Side-chain replacements in a minibinder against a Spo0A homolog

The target is a stage 0 sporulation protein A (Spo0A) homolog from Bacillota, possibly a single domain of it.

Target sequence: MAIRVLVVDDAVFMRTVLKKMLVEDGYEVCGEAGNGLEAIKLAKELTPDVVTLDITMPEMDGVTALPKIMEVSPNSKVIMCSAMGQQPMVVEAIKNGAKDFIVKPFQKARVVQAIENVMSK

Starting binder, 94 residues: QSLLDQFADSYIDFVNGEISPARALRQLRRITRGLKREFAGLPDRFGRAFDAVLAGIDRAEARVREPGVRADIVALYNRAGRVQEDAVAERASQ

Backbone model:
């Protein structure tokens, strides 16, 4: 069974990039969200194995959404997606239960490694 | 295939080191021109926004061997992507 990934980022272009990388490596993109509120709803509906969660988004940002995602989908492993210079927010997210992080611009090898890390051990 | 697919592929190839900065700028220019044509029916501000991206591409090409140009190219991909996304939303609202 393919690992099911919910991709959360407010930029359609970034979601397209990440989806192409994930599908190429055999992952299933089970859903997409453009903000934290939609991410919470879809995490509940889809119960993904992995959520890639961008930090800066309108309506509700990723750091705020993280604990709510984990509440509605407690078995999901959350990987934060950060821009350069967002280290304090990444640290806060890890303290609040995110399992790894990736930094933009995304390199496929790092994205795949992050998923493998969070799905093992 | 679609311009969005070509756009994503070009970005992926560049960030993974599969294509040079010069080749990335050439691909991004072609794609941005294609996007400008695709959205030519929208208000003039969109054509101007695509033109601003194209101007940025010209500036980056002039500096293609300089340190830091890779970050500038990533920023140009992101700018073009934002303009394309806004254009899609505008068309949908009509």
């Amino acid at each position: 069974m393919a690992i099911r990934v919910l991709v959360v980022d407010d930029a359609v272009f970034m979601r397209t990039v990440l989806k192409k990388m994930l599908v190429e490596d055999g992952y299933e993109v089970c859903g997409e969200a453009g903000n934290g509120l939609e991410a919470i709803k879809l995490a509940k509906e889809l119960t993904p194995d992995v959520v890639t969660l961008d930090i800066t988004m309108p309506e509700m940002d990723g750091v705020t959404a993280l604990p709510k995602i984990m509440e509605v989908s407690p078995n999901s492993k959350v990987i934060m997606c950060s821009a350069m210079g967002q280290q304090p927010m990444v640290v806060e997210a890890i303290k609040n239960g995110a399992k790894d992080f990736i930094v933009k611009p995304f390199q496929k090898a790092r994205v795949v490694q992050a998923i493998e890390n969070v799905m093992s051990k | 295939q679609s311009l969005l697919d070509q756009f994503a592929d070009s970005y992926i190839d560049f960030v993974n080191g599969e294509i040079s900065p010069a080749r990335a700028l050439r691909q991004l220019r072609r794609i941005t021109r294609g996007l400008k044509r695709e959205f030519a029916g929208l208000p003039d501000r969109f054509g101007r926004a695509f033109d601003a991206v194209l101007a940025g591409i010209d500036r980056a090409e002039a500096r293609v061997r300089e340190p830091g140009v890779r970050a500038d190219i990533v920023a140009l991909y992101n700018r073009a992507g934002r303009v394309q996304e806004d254009a899609v939303a505008e068309r949908a609202s009509q």

The site on the target comprises a helical face bearing Val12, Phe13, Met14, Thr16, Val17, Lys20 and Met21, the preceding loop residues Asp10 and Ala11, and the stretch from Pro105 to Lys108. The binder meets it with its first and fourth helices. All structures and outcomes here are computed predictions that have not been tested experimentally. Each step makes one replacement in the incumbent, the best design so far.

Step 1 changes tyrosine 11 to methionine in the binder's first helix, where the ring lies against target Phe13, Met14 and Val17. The replacement seems to hurt predicted binding severely. No reliable complex is modelled, suggesting that a flexible chain cannot stand in for the broad ring on this hydrophobic patch.

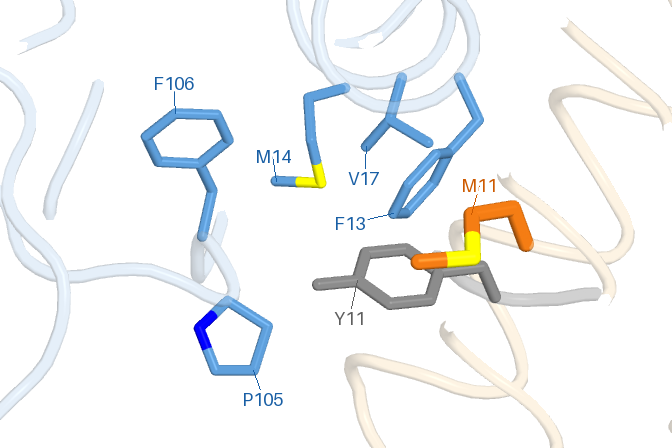
Tyrosine 11 to methionine near target Phe13, Met14 and Val17, with the old side chain gray, the new one orange and target residues blue. These views use one predicted model apiece and draw its polar contacts as dashes; the text follows the consensus of the predictions, so the two can differ.

Step 2 changes aspartate 9 to histidine, at a first-helix position that forms a salt bridge with target Lys20. This binder is predicted to underperform the incumbent by a wide margin. Its placement becomes uncertain. Losing the charge pair may contribute, but histidine itself could be the difficulty.

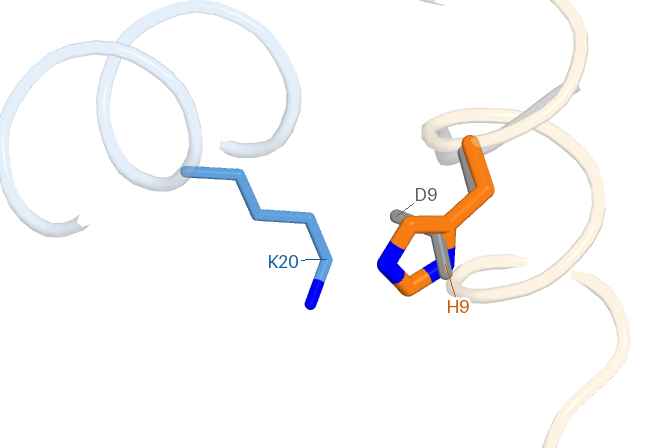
Aspartate 9 to histidine beside target Lys20.

Step 3 changes glutamate 85 to isoleucine in the fourth helix. The glutamate touches target Ala11 and Val12 and hydrogen-bonds to the Val12 backbone. Relative to the incumbent, isoleucine is predicted to strongly disfavor complex formation. No convincing bound arrangement emerges, plausibly because a hydrocarbon side chain cannot supply that hydrogen bond.

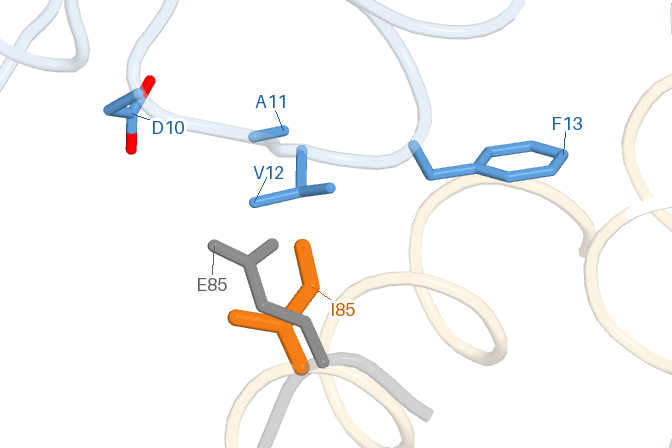
Glutamate 85 to isoleucine near target Ala11 and Val12.

Step 4 changes isoleucine 12 to methionine, where the first helix meets target Val17, Lys20 and Met21. Predicted binding suffers greatly. The binder cannot be placed with confidence, so hydrophobicity alone appears insufficient, and isoleucine's compact, branched shape may matter.

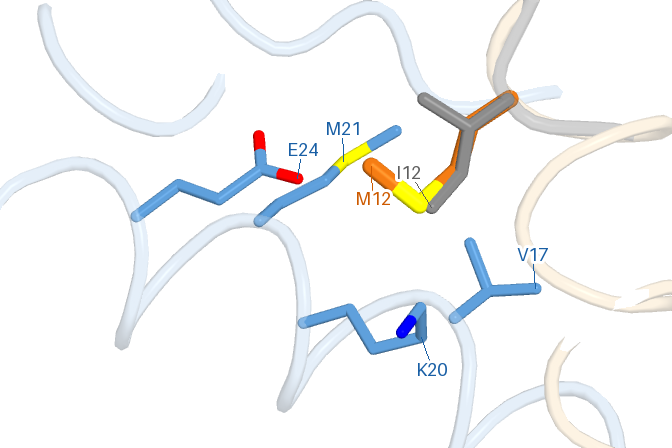
Isoleucine 12 to methionine among target Val17, Lys20 and Met21.

Step 5 changes alanine 8 to threonine in the first helix, where the methyl group rests on target Lys20. The binder with threonine roughly matches the incumbent in predicted binding and is not kept. Thr8 contacts target Val17 instead, perhaps an even exchange of small contacts.

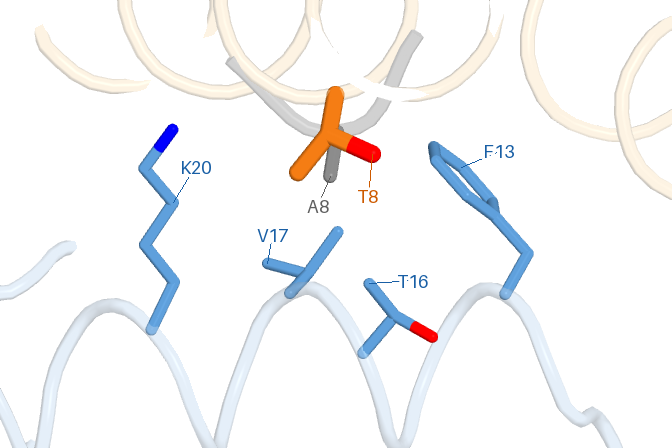
Alanine 8 to threonine near target Val17 and Lys20.

Step 6 changes isoleucine 12 to tryptophan, again at the contact with target Val17, Lys20 and Met21. Compared with the incumbent, still the starting design, modelled complex formation is much less favorable. No dependable complex results. The indole may be too bulky, consistent with a position sensitive to shape.

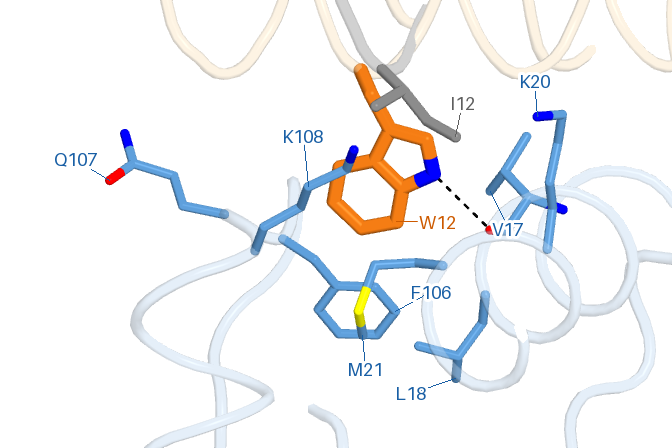
Isoleucine 12 to tryptophan near target Val17, Lys20 and Met21.

Step 7 changes glutamate 85 to glutamine, at the residue that lies against target Ala11 and Val12 and bonds to the latter's backbone. The replacement seems to help predicted binding greatly and is carried forward. Gln85 keeps those contacts and adds a hydrogen bond to the backbone of target Asp10, while binder Asp5 now touches target Lys20. An amide can donate as well as accept hydrogen bonds, and it probably also avoids charge repulsion from Asp10.

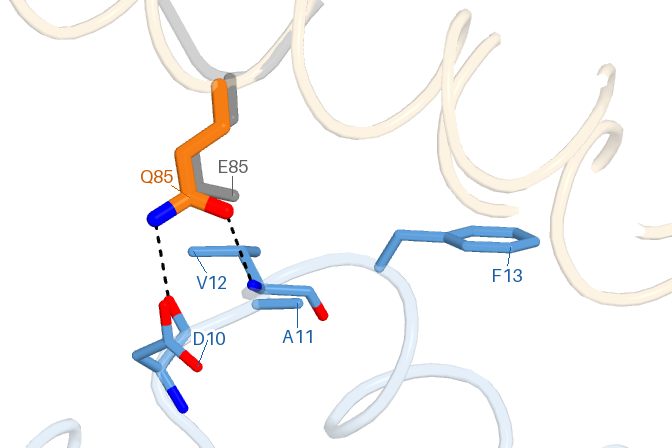
Glutamate 85 to glutamine beside target Asp10, Ala11 and Val12.

Step 8 changes asparagine 16 to glutamate in the first helix, where the asparagine hydrogen-bonds to the backbone of target Lys108. This binder is predicted to outbind the incumbent and takes its place. Glu16 retains the bond and also lies against target Gln107. Its longer reach, or its negative charge near a lysine, may account for the gain.

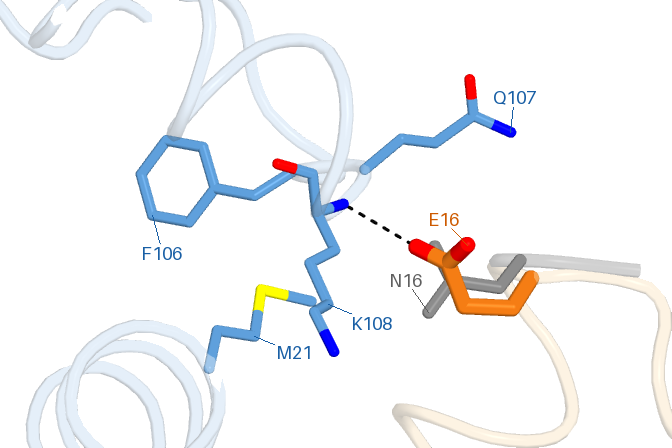
Asparagine 16 to glutamate near target Gln107 and Lys108.

Step 9 changes aspartate 72 to serine, at a fourth-helix position with no persistent target contact. Relative to the incumbent, predicted complex formation seems unaffected, and aspartate stays. Serine does not engage the target either, which likely explains the indifference.

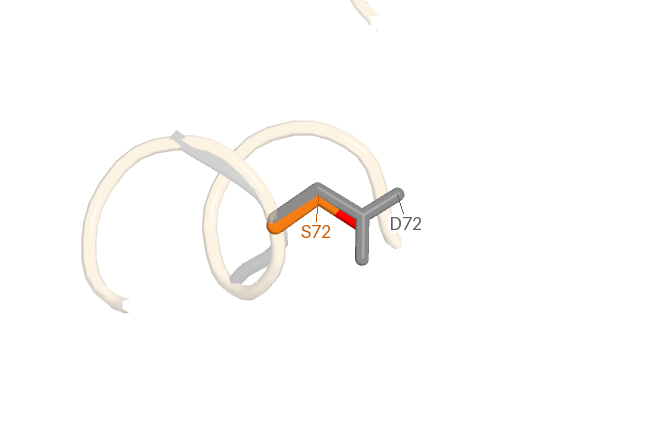
Aspartate 72 to serine, with no target residue close enough to draw.

Step 10 changes tyrosine 11 to valine, where the ring covers target Phe13, Met14 and Val17. The replacement sharply weakens predicted binding and is dropped. As with methionine, no trustworthy complex forms in the model, supporting the inference that this patch needs a large aromatic surface.

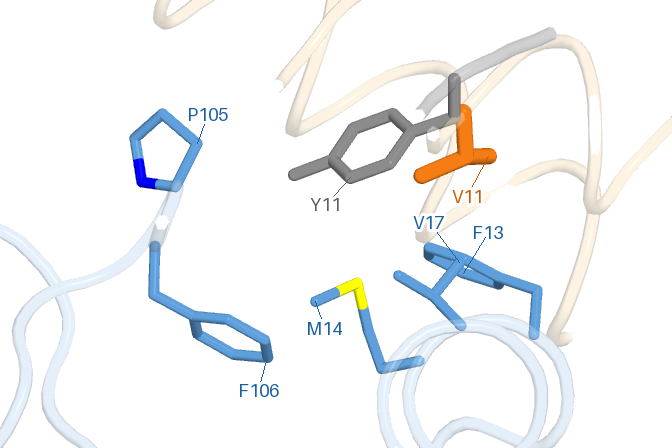
Tyrosine 11 to valine near target Phe13, Met14 and Val17.

Step 11 changes phenylalanine 7 to leucine, at a first-helix contact with target Phe13. The binder with leucine is expected to outbind the incumbent and succeeds it. Leu7 still meets Phe13, while binder Tyr11 loses contact with target Met14. A smaller hydrophobic group may fit the target ring more comfortably, but the contacts do not explain the gain.

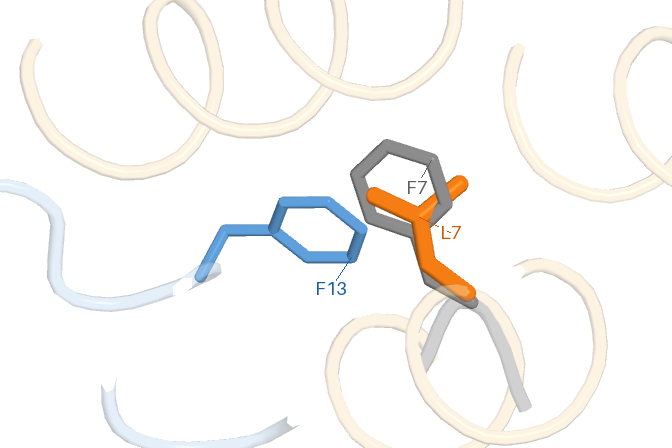
Phenylalanine 7 to leucine beside target Phe13.

Step 12 changes glutamine 85 to isoleucine. The glutamine bonds to the target backbone at Asp10 and Val12 and touches Ala11 and Val12. Against the incumbent, the replacement is computed to strongly disfavor complex formation, so glutamine stays. Ile85 preserves the packing but neither hydrogen bond, which points to the polar interactions as this position's main contribution.

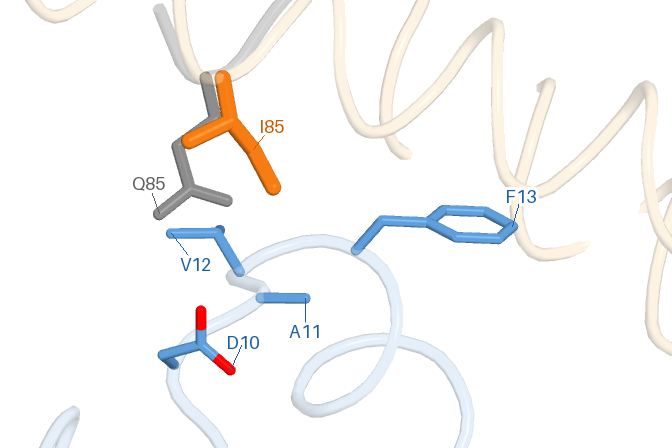
Glutamine 85 to isoleucine near target Asp10, Ala11 and Val12.

Step 13 changes arginine 82 to valine in the fourth helix, where the arginine forms a salt bridge with target Asp10 and touches Ala11. The replacement seems not to matter for predicted binding and is not adopted. Val82 makes no lasting target contact, so the salt bridge apparently adds little, perhaps because water competes for both charges.

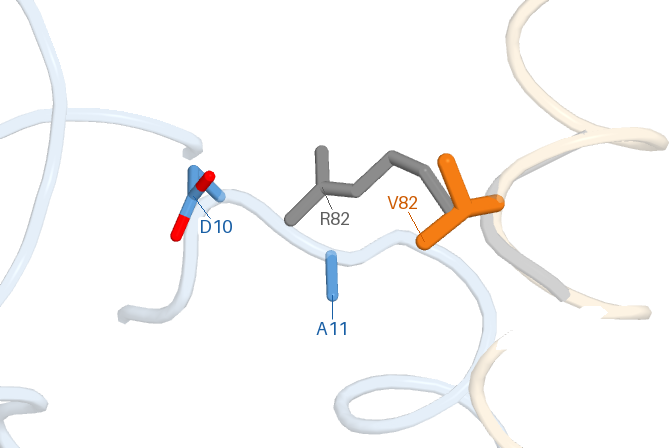
Arginine 82 to valine near target Asp10 and Ala11.

Step 14 changes alanine 8 to glycine. In the incumbent, this alanine sits against target Thr16, Val17 and Lys20. The glycine variant about matches it in predicted binding, and alanine remains. Gly8 only grazes target Phe13, Val17 and Lys20, and binder Asp9 stops packing against Lys20. In possible compensation, binder Asp5 gains a salt bridge to that lysine and binder Tyr11 regains target Met14.

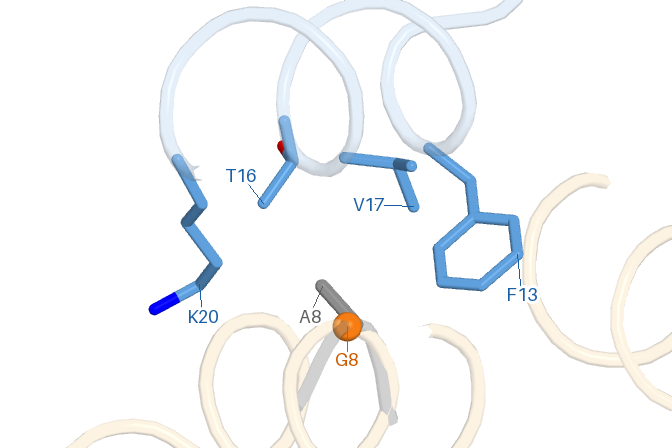
Alanine 8 to glycine near target Phe13, Thr16, Val17 and Lys20.

Step 15 changes aspartate 9 to leucine, where the aspartate both lies along target Lys20 and pairs with its charge. Relative to the incumbent, modelled complex formation is essentially unchanged, and aspartate is retained. Leu9 keeps the packing while binder Asp5 takes over the salt bridge. A charge at position 9 thus appears dispensable here; the earlier loss with histidine may reflect that side chain or the different design it entered.

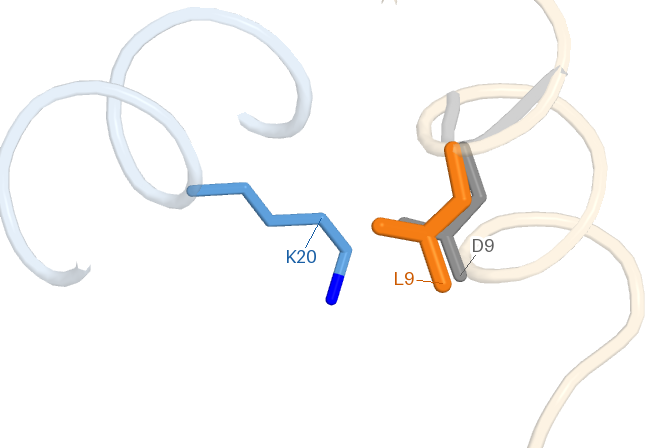
Aspartate 9 to leucine beside target Lys20.

Step 16 changes glycine 56 to alanine in the third helix, away from the target. The replacement has no evident effect on predicted binding and is set aside. Alanine generally stabilizes helices better than glycine, but it too lies outside the interface.

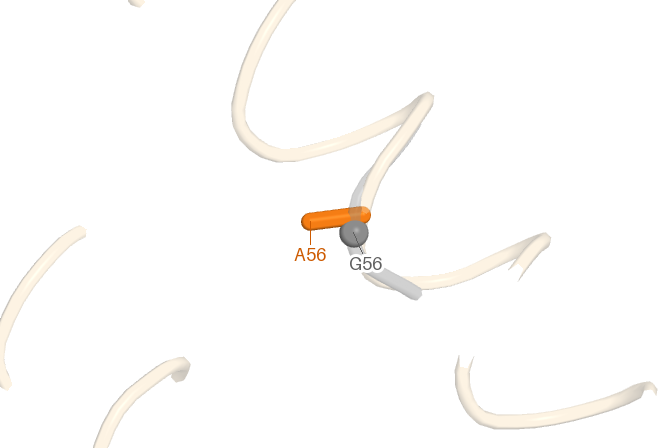
Glycine 56 to alanine, with no target residue near enough to show.

Step 17 changes asparagine 78 to valine, at a fourth-helix position that only brushes target Phe13 and Met14. This binder is predicted to be about level with the incumbent, which stands. Val78 touches the same residues just as lightly, probably too little for its hydrophobicity to count.

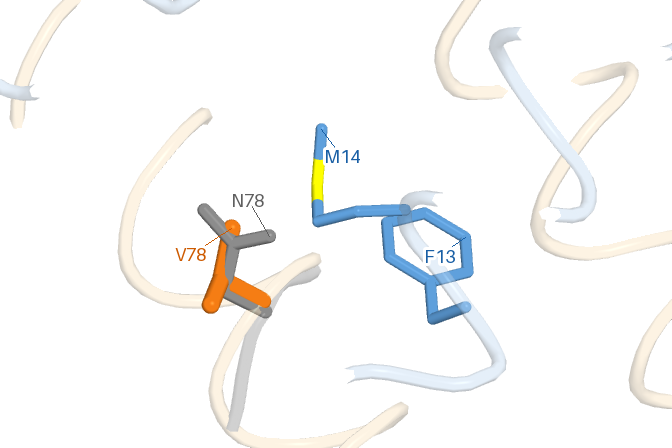
Asparagine 78 to valine near target Phe13 and Met14.

The best design overall combines glutamate 85 to glutamine, asparagine 16 to glutamate and phenylalanine 7 to leucine. Its interface is modelled with confidence, and its predicted binding is far better than that of the starting binder.

Final sequence: QSLLDQLADSYIDFVEGEISPARALRQLRRITRGLKREFAGLPDRFGRAFDAVLAGIDRAEARVREPGVRADIVALYNRAGRVQQDAVAERASQ

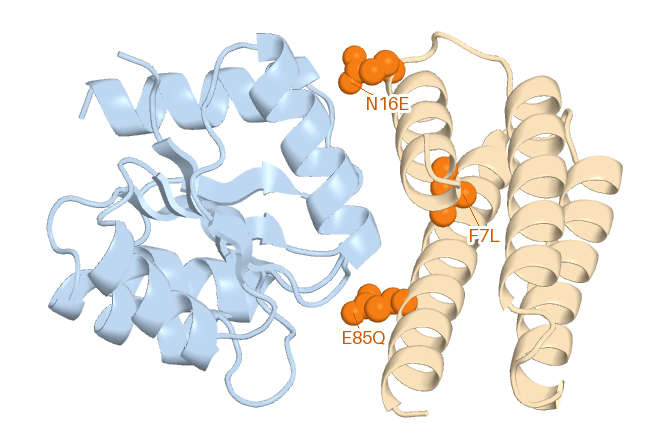
The final complex, with the target pale blue, the binder pale orange and side chains that differ from the start as orange spheres.

Against this target, the predictions favor a closely fitted hydrophobic face on the binder's first helix: aromatic Tyr11 over target Phe13 and Val17, branched Ile12 against target Val17, Lys20 and Met21, and leucine rather than phenylalanine at position 7. On either side, they favor hydrogen bonds to the target backbone, from a neutral amide at binder position 85 to Asp10 and Val12, and from glutamate at position 16 to Lys108. Binder position 8 accepts the small residues tried, and the replacements at 56, 72, 78 and 82 make little difference. Position 9 tolerates leucine in a design where binder Asp5 pairs with target Lys20. The predictions argue against methionine or valine at 11, methionine or tryptophan at 12, isoleucine at 85 and, at least in the starting design, histidine at 9.